User: The target is a PLAT domain-containing protein from Actinomycetes, and the binder is a helical minibinder of 86 residues. What is the site like?

Target sequence: MSWGHVLATHSAQGEQETPERKGAPMDRYEITVETGNIENSGTDANVSITLYGDDGSAGPVRLDDSRDNFENGAIDRFVIDLTPVGRMTSILIGHDNSGNKSGWFLNRVIITDRRETVEFSAYRWLATDENDGKTEVRLARLHD

Starting binder: SLEAEVIRLNRTVGQSKAQIQLLQDRIAEIKAEGGESKLQKALIAQLKKQIVQAKKNFVKKKKELQKAAAKYLAAGGNLEVVLNNN

Co-folded model of the target and the binder:
């Protein structure tokens, strides 16, 4: 109960707040990353993502697990609990250009939360010697 | 080495060409889904802009390869072996 008390008219907890872990409220995001299937599309670099929406942002967060992620032609699925961003509007995705094979061809990112599924389209190299030389890109959702 | 640089640049040219084809294939895939919704049209327009940029990059990489290949040839290199993938 180290947090201040907020009296809410319609909350089941509005008359009192029970002690809770020191976590912020979280939503579950399923993040699917599609790496290209042209020669050398995969990356050994560390990949991170930041989500942006109408209610704020979450990240940056490292996309990693016990598998060998971001190989050529891979479809990698991550389930991550993050601060809710509301209606998703854009993402920032990229890598730190580390490792022996650092360049990355990104097709798209598909993100599902409790409310929606959104596709963020890239279809470009994220590499210092390809396209615009950037290893990180801001991808907007397309307007309906 | 000059040989390694030509091999690396030749691979980069191939990657740039493949990007163009992938973008064209994605546009064709969207059109084959049968819709002309505002969302589909916007995605196609975005992909077309990326094709323009990818074609510029392809030309740039070809020029880089041509310069490296000339140096390798002048040093006695065999271009047939190193350029067989493009």
């Amino acid at each position: 109960m180290s947090w201040g008390h907020v009296l809410a008219t319609h909350s089941a907890q509005g008359e009192q707040e029970t002690p809770e872990r020191k976590g912020a409220p979280m939503d579950r995001y399923e993040i699917t990353v599609e790496t290209g299937n042209i020669e050398n599309s995969g990356t050994d670099a560390n990949v991170s993502i930041t989500l942006y929406g109408d209610d704020g942002s979450a990240g940056p967060v490292r996309l990693d697990d016990s598998r060998d992620n971001f190989e050529n032609g891979a479809i990698d699925r991550f389930v991550i609990d993050l601060t809710p961003v509301g209606r998703m509007t854009s993402i920032l995705i990229g890598h730190d250009n580390s490792g022996n094979k650092s360049g990355w061809f990104l097709n798209r990112v598909i993100i599902t939360d409790r409310r929606e599924t959104v596709e963020f389209s890239a279809y470009r190299w994220l590499a210092t010697d390809e396209n615009d030389g950037k290893t990180e890109v801001r991808l907007a959702r397309l307007h309906d | 080495s000059l040989e390694a640089e030509v091999i690396r640049l030749n691979r980069t040219v191939g990657q740039s060409k493949a990007q163009i084809q992938l973008l064209q294939d994605r546009i064709a895939e969207i059109k084959a889904e049968g819709g002309e919704s505002k969302l589909q049209k916007a995605l196609i327009a975005q992909l077309k802009k990326q094709i323009v940029q990818a074609k510029k990059n392809f030309v740039k990489k070809k020029k880089e390869l041509q310069k490296a290949a000339a140096k390798y040839l002048a040093a006695g290199g065999n271009l047939e072996v190193v350029l067989n993938n493009n």

Advisor: Every structure and outcome here reflects a computed view of the interface, not a laboratory measurement. The target's strands present the aromatic Phe105, Tyr123 and Trp125, while its loops contribute the nonpolar Ile38 and Leu142 and the acidic Glu39, Asp129 and Glu130.

The binder's first helix lies across the aromatic residues and forms salt bridges through its arginines. Its second helix rests against target Leu142 and hydrogen-bonds to the target's backbone. This starting design is the current lead.

User: Is Arg11Lys/Leu39Arg good or bad for binding?

Advisor: Bad, by the prediction. In the current lead, binder Arg11 forms a salt bridge with target Glu39, and binder Leu39 rests on target Leu142. The candidate has no reliable bound arrangement. Lysine shortens the reach of one side chain and arginine puts charge into a nonpolar contact, so either could be responsible.

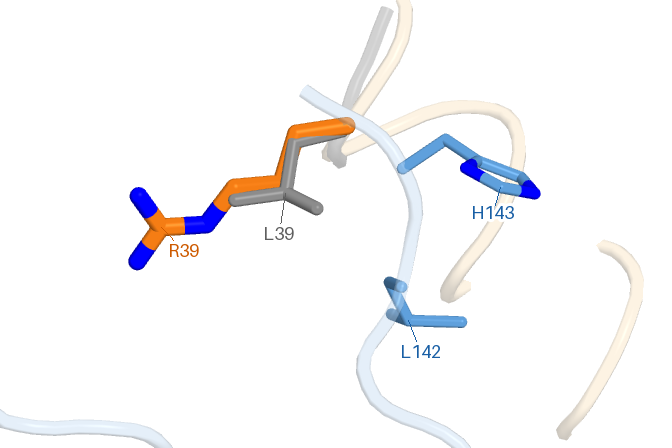
Leu39Arg is overlaid on the earlier design's pose, with the old side chain gray, the new one orange, and target Leu142 and His143 blue. Here and below, any dashes link polar atoms that lie close in one sampled model; the discussion ignores those that don't recur across predictions.

User: Is it true that Leu43Trp would leave binding unaffected?

Advisor: No, binding is expected to drop. Binder Leu43 also meets target Leu142, and with tryptophan there the binder's placement becomes uncertain. Both residues are hydrophobic, so the bulk of the indole ring is the likelier problem.

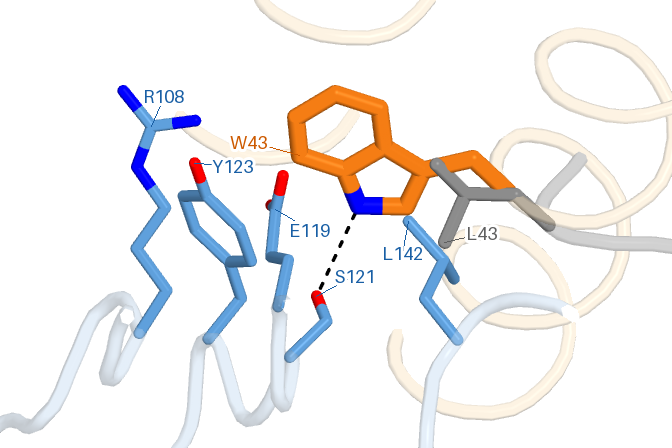
Leu43Trp is shown with target Glu119, Ser121, Tyr123 and Leu142.

User: Can Gln19Leu be regarded as beneficial for engaging the target?

Advisor: No, it is predicted to be detrimental. Binder Gln19 lies against target Phe105 and hydrogen-bonds to target Asn131. Leucine cannot make that bond, and its forked end may fit poorly, but the modelled complex is too uncertain to show what matters.

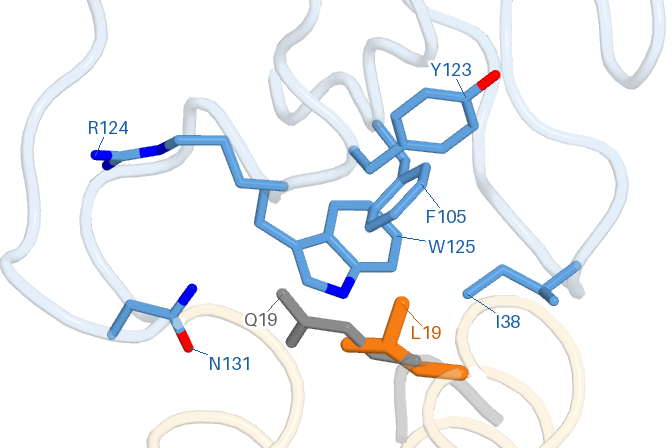
Gln19Leu is shown with target Ile38, Phe105, Trp125 and Asn131.

User: What's the binding verdict on Ala18Ser/Lys38Tyr?

Advisor: Unfavorable: weaker predicted binding. Binder Ala18 sits against target Ile38, whereas binder Lys38 only grazes target Asp144. A hydroxyl beside isoleucine may be costly to strip of water, but the edits come together and the candidate's contacts are unresolved.

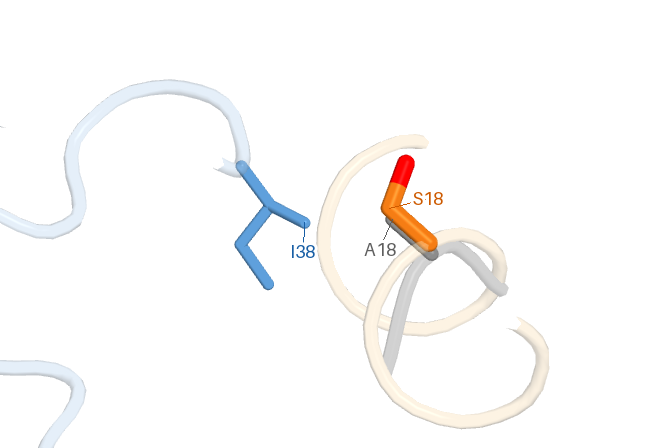
Ala18Ser is overlaid on the earlier design's pose beside target Ile38.

User: Does Ile27Leu strengthen binding to the target?

Advisor: No, predicted binding gets weaker. Binder Ile27 makes no consistent contact with the target, and the leucine version cannot be placed reliably. The contacts do not explain this result.

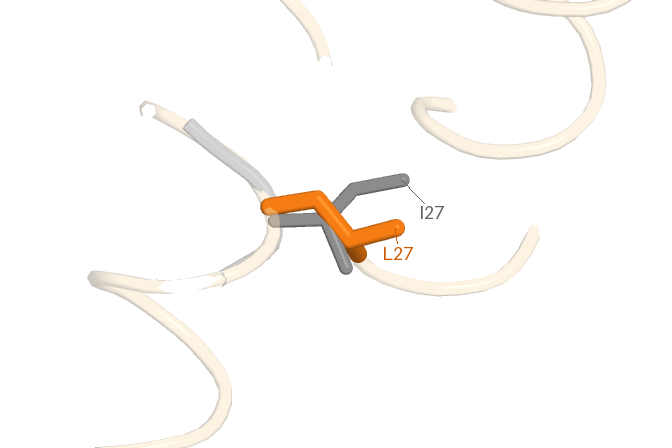
Ile27Leu is overlaid on the earlier design's pose, with no target residue close enough to draw.

User: Does Gln19Leu/Leu22Phe improve complementarity at the interface?

Advisor: No, modelled binding worsens. Binder Leu22 nestles against target Ile38 and Phe105, beside the contacts of binder Gln19. No dependable complex emerges for the pair. Since Gln19Leu is unfavorable alone, this says little about phenylalanine at position 22.

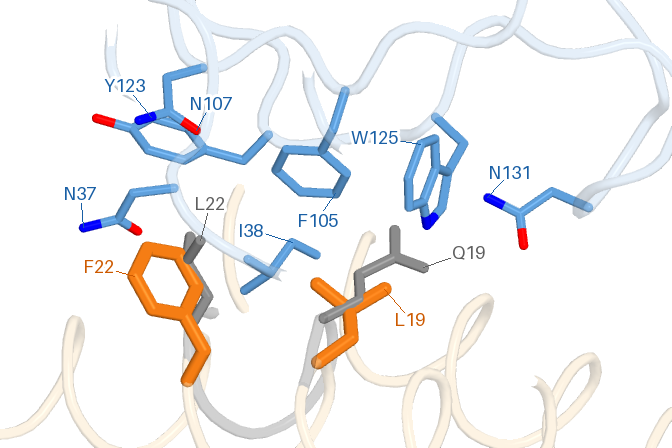
Gln19Leu/Leu22Phe is shown with target Ile38, Phe105, Asn107 and Asn131.

User: Good or bad for binding: Arg11Tyr/Lys38His?

Advisor: Bad, as computed. Tyrosine lacks the positive charge that pairs binder Arg11 with target Glu39, while binder Lys38 has little contact to lose. That makes the salt bridge a suspect, though neither edit is isolated and the new arrangement is unclear.

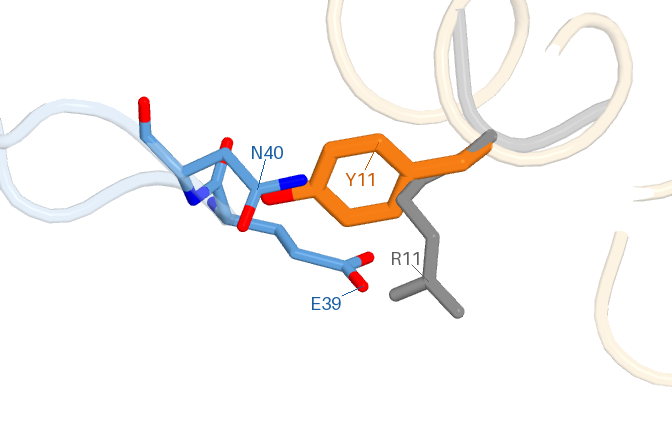
Arg11Tyr is overlaid on the earlier design's pose near target Glu39 and Asn40.

User: Would Leu23Pro leave binding unaffected?

Advisor: No, binding is predicted to fall. Binder Leu23 leans on target Tyr123, and the proline version finds no convincing position. Proline lacks the backbone NH needed for helical hydrogen bonding, so it probably distorts the first helix as well as shrinking a nonpolar contact.

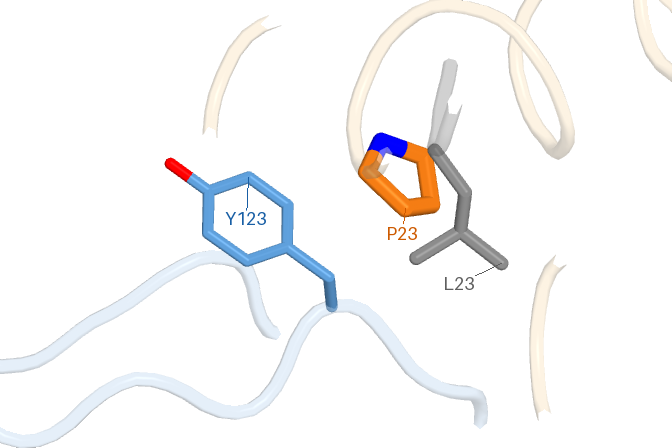
Leu23Pro is shown beside target Tyr123.

User: Can Arg11His/Leu43Trp be considered beneficial?

Advisor: No, the prediction is that it is detrimental. Histidine is shorter than arginine and mostly neutral, making it a poor salt-bridge partner for target Glu39. However, the tryptophan near target Leu142 is already unfavorable alone, and with no trustworthy complex, histidine's share is unknown.

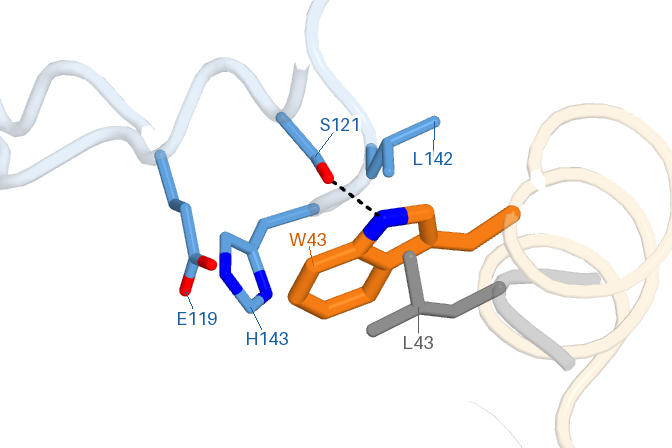
Leu43Trp is shown with target Glu119, Ser121, Leu142 and His143.

User: What's the verdict on Ser16Phe/Ala18Leu?

Advisor: Unfavorable: binding is expected to weaken. Binder Ser16 just brushes target Glu130, and binder Ala18 meets target Ile38. Enlarging both small residues may keep the helix from settling close to the target, although the candidate's geometry is too doubtful to confirm crowding.

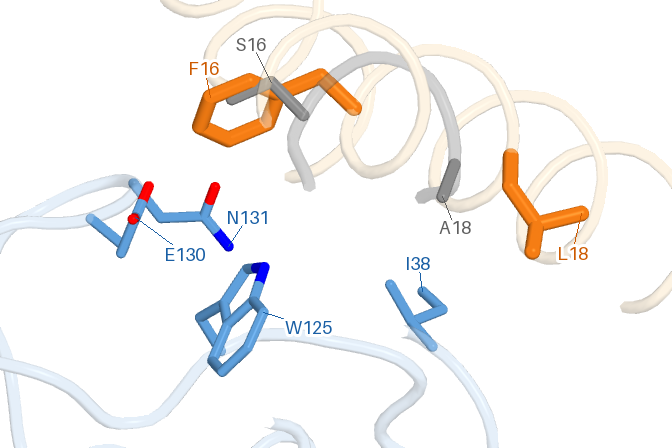
Ser16Phe/Ala18Leu is shown with target Ile38, Trp125, Glu130 and Asn131.

User: Does Gln50Asn strengthen binding?

Advisor: No, computed binding gets weaker. Binder Gln50 hydrogen-bonds to the backbone of target Ala122. Asparagine offers the same amide on a chain one carbon shorter, so reach may matter, but there is no reliable structure to tie the loss to that bond.

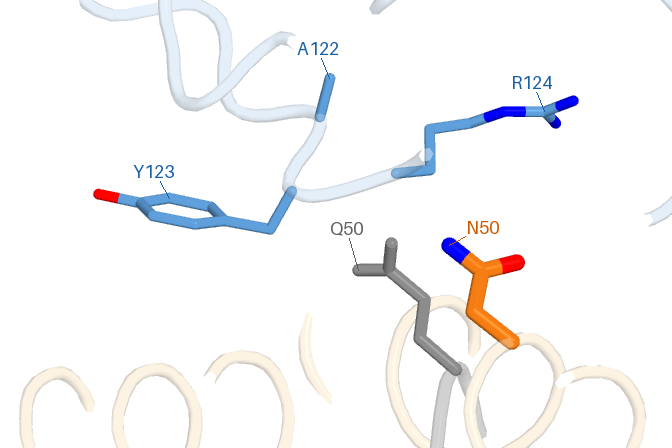
Gln50Asn is shown with target Ala122, Tyr123 and Arg124.

User: Does Gln15Asp improve complementarity?

Advisor: No, predicted binding worsens. Binder Gln15 hydrogen-bonds to the backbone of target Glu39 and touches target Trp125. Aspartate's contacts cannot be assigned, but it is shorter and brings negative charge near target Glu39 and Glu130, which plausibly repel it.

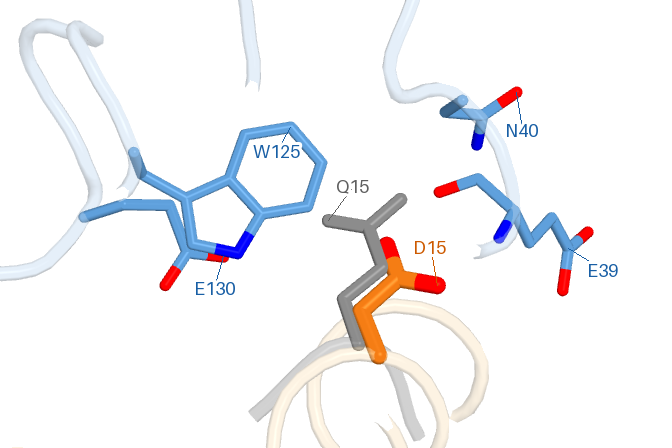
Gln15Asp is overlaid on the earlier design's pose among target Glu39, Asn40, Trp125 and Glu130.

User: Is Leu39Tyr good or bad for binding?

Advisor: Neither good nor bad, in the prediction. Binder Tyr39 keeps leucine's contact with target Leu142, reaches target His143 and hydrogen-bonds to target Glu119. Meanwhile, binder Gln50 loses its bond to the backbone of target Ala122, so gains and losses may cancel. The starting design remains the current lead.

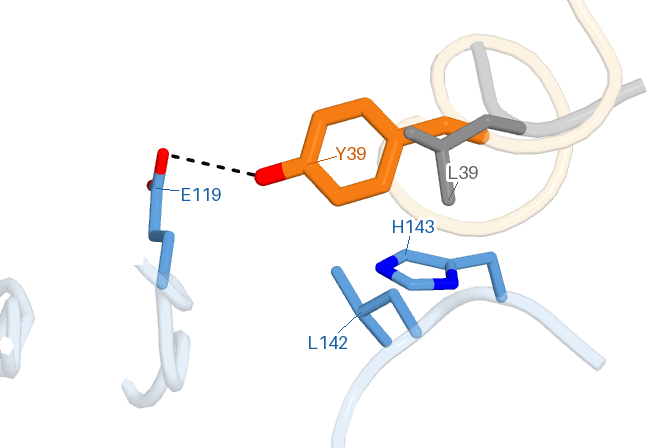
Leu39Tyr is shown with target Glu119, Leu142 and His143.

User: Is it true that Leu22Tyr would leave binding unaffected?

Advisor: No, predicted binding rises by a large margin. Binder Tyr22 keeps leucine's contacts with target Ile38 and Phe105 and extends to target Gly36, Asn37 and Asn107. It also hydrogen-bonds to the Asn37 backbone and to Asn107. Tyrosine seems to suit a nonpolar patch with a polar rim: the ring covers the patch and the hydroxyl finds partners at its edge.

Elsewhere, binder Gln19, Ala42 and Gln50 gain contacts with target Ile38, Leu142 and Tyr123, respectively. Binder Gln15 and Ala18 come away from target Trp125 and Ile38, and binder Gln19 loses its bond to target Asn131. This candidate becomes the current lead.

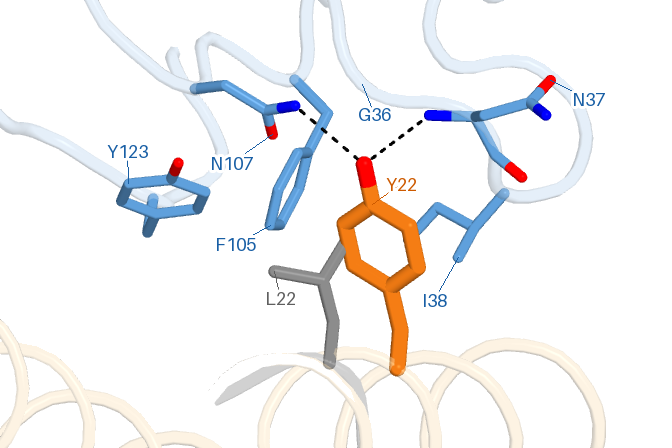
Leu22Tyr is shown with target Gly36, Asn37, Ile38, Phe105 and Asn107.

User: Can Gln19Lys be regarded as beneficial on top of that?

Advisor: No, it is predicted to be strongly detrimental. In the current lead, binder Gln19 lies against target Ile38 and Phe105, and with lysine there is no credible bound arrangement. Burying a charge against these nonpolar side chains is a likely cost. Glutamine stays.

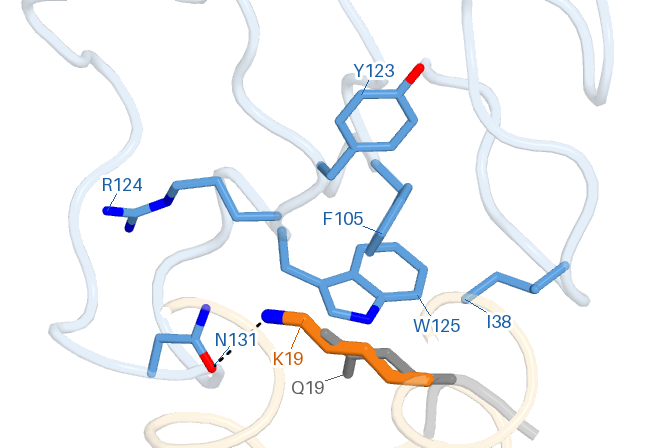
Gln19Lys is shown with target Ile38, Phe105, Trp125 and Asn131.

User: What's the binding verdict on Gln15Tyr/Gln46Phe?

Advisor: Favorable: stronger predicted binding. Both glutamines only skim the target in the current lead. Binder Tyr15 now lies against target Asn40, Trp125 and Glu130 and hydrogen-bonds to Asn40, while binder Phe46 covers target Ser121, Ala122 and Leu142. The rings appear to fill loosely occupied space, though neither can take the credit alone.

Binder Arg8 regains a salt bridge with target Asp129, and binder Thr12 meets target Glu130. Binder Gln19 trades its contact with target Ile38 for the bond to target Asn131, and binder Gln50 stops resting against target Tyr123. Both edits join Leu22Tyr in the current lead.

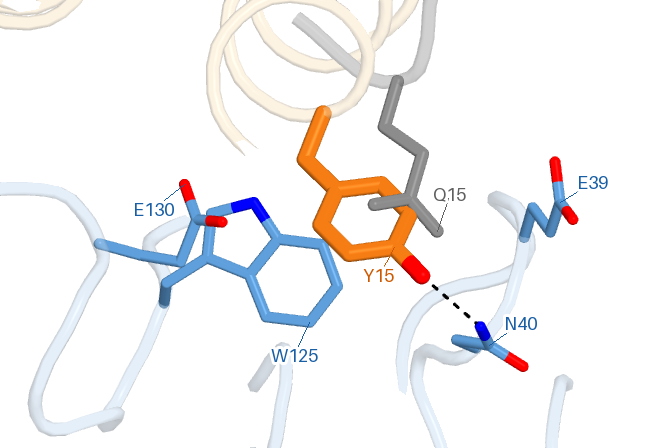
Gln15Tyr is shown with target Glu39, Asn40, Trp125 and Glu130.

User: Does Phe46His strengthen binding?

Advisor: No, modelled binding stays about the same. Binder His46 still touches target Ser121 and Ala122 and now hydrogen-bonds to their backbone, but it gives up target Leu142. Binder Leu43 gains contact with target Tyr123, while binder Gln50 loses its bonds to the backbone of target Ala122 and Tyr123. It looks like an even exchange, and Phe46 is kept.

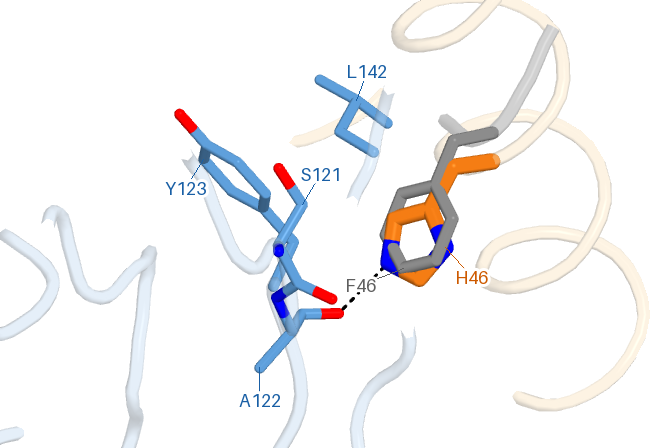
Phe46His is shown with target Ser121, Ala122, Tyr123 and Leu142.

User: Does Lys38Tyr/Phe46Met improve complementarity?

Advisor: No, predicted binding worsens sharply. Binder Tyr38 keeps lysine's contact with target His143 and adds target Asp144. Binder Met46 touches target Ser121 and Tyr123, leaving Ala122 and Leu142. Binder Asn57 replaces Gln19 as the hydrogen-bond partner of target Asn131, and binder Gln50 loses its bonds to the target's backbone.

A flexible chain may support this region less well than a ring, but Lys38Tyr could also be responsible. Neither edit is carried forward.

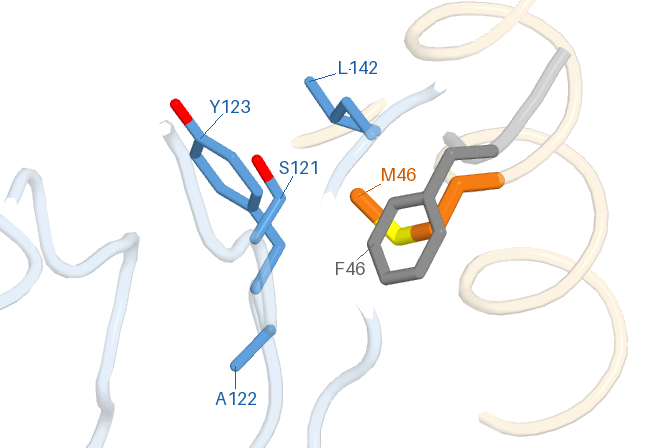
Phe46Met is shown with target Ser121, Ala122, Tyr123 and Leu142.

User: Good or bad for binding: Gln19Val?

Advisor: Neither, as computed. Binder Val19 keeps the contact with target Phe105 and swaps the bond to target Asn131 for contact with target Ile38. Binder Tyr15 shifts from target Trp125 and Glu130 toward Glu39. Target Glu130 also loses binder Thr12 but gains a hydrogen bond from binder Asn57.

The Asn131 bond thus seems dispensable here. Leucine's poorer showing at this position may reflect its shape or the different design it sits in. The current lead is unchanged.

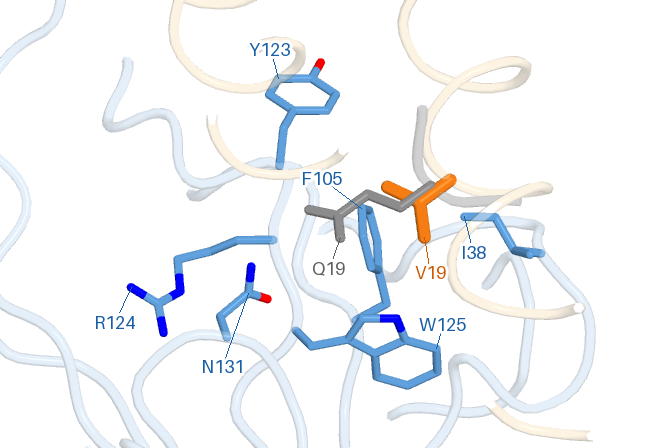
Gln19Val is shown with target Ile38, Phe105, Trp125 and Asn131.

User: Which design comes out best overall?

Advisor: The one carrying Gln15Tyr/Leu22Tyr/Gln46Phe. Its interface is confidently modelled, and its predicted binding is far better than that of the starting design.

Final binder: SLEAEVIRLNRTVGYSKAQIQYLQDRIAEIKAEGGESKLQKALIAFLKKQIVQAKKNFVKKKKELQKAAAKYLAAGGNLEVVLNNN

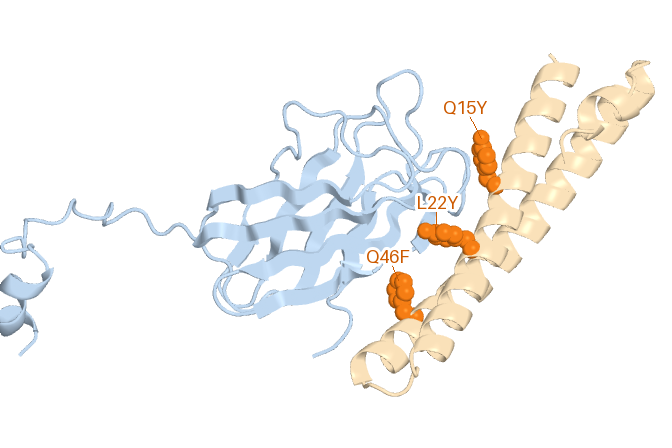
The whole final complex is shown with the target pale blue, the binder pale orange, and the side chains of Gln15Tyr/Leu22Tyr/Gln46Phe as orange spheres.

User: What does this target want from a binder?

Advisor: The predictions most clearly favor tyrosine at binder position 22, where it covers target Ile38 and Phe105 and hydrogen-bonds to target Asn37 and Asn107. They also favor rings at binder positions 15 and 46, taken as a pair: tyrosine by target Asn40 and Trp125, and phenylalanine or histidine by target Ser121 and Ala122.

Around these, the favored binder keeps Leu23 and Leu47 against target Tyr123, Ala42 and Leu43 against target Leu142, and glutamine or valine at position 19 against target Phe105. Binder Arg8 and Lys61 engage target Asp129, and binder Gln50 reaches the target's backbone.

In the binder, the predictions argue against lysine at 19, aspartate at 15, proline at 23, tryptophan at 43 and a shorter amide at 50, as well as leucine at 19 or 27 in the starting design. Replacing Arg11, enlarging Ser16 and Ala18, or placing methionine at 46 also looks risky, though that evidence comes only from paired edits. Overall, they favor well-fitted aromatic and nonpolar side chains, with polar groups where the target offers them partners.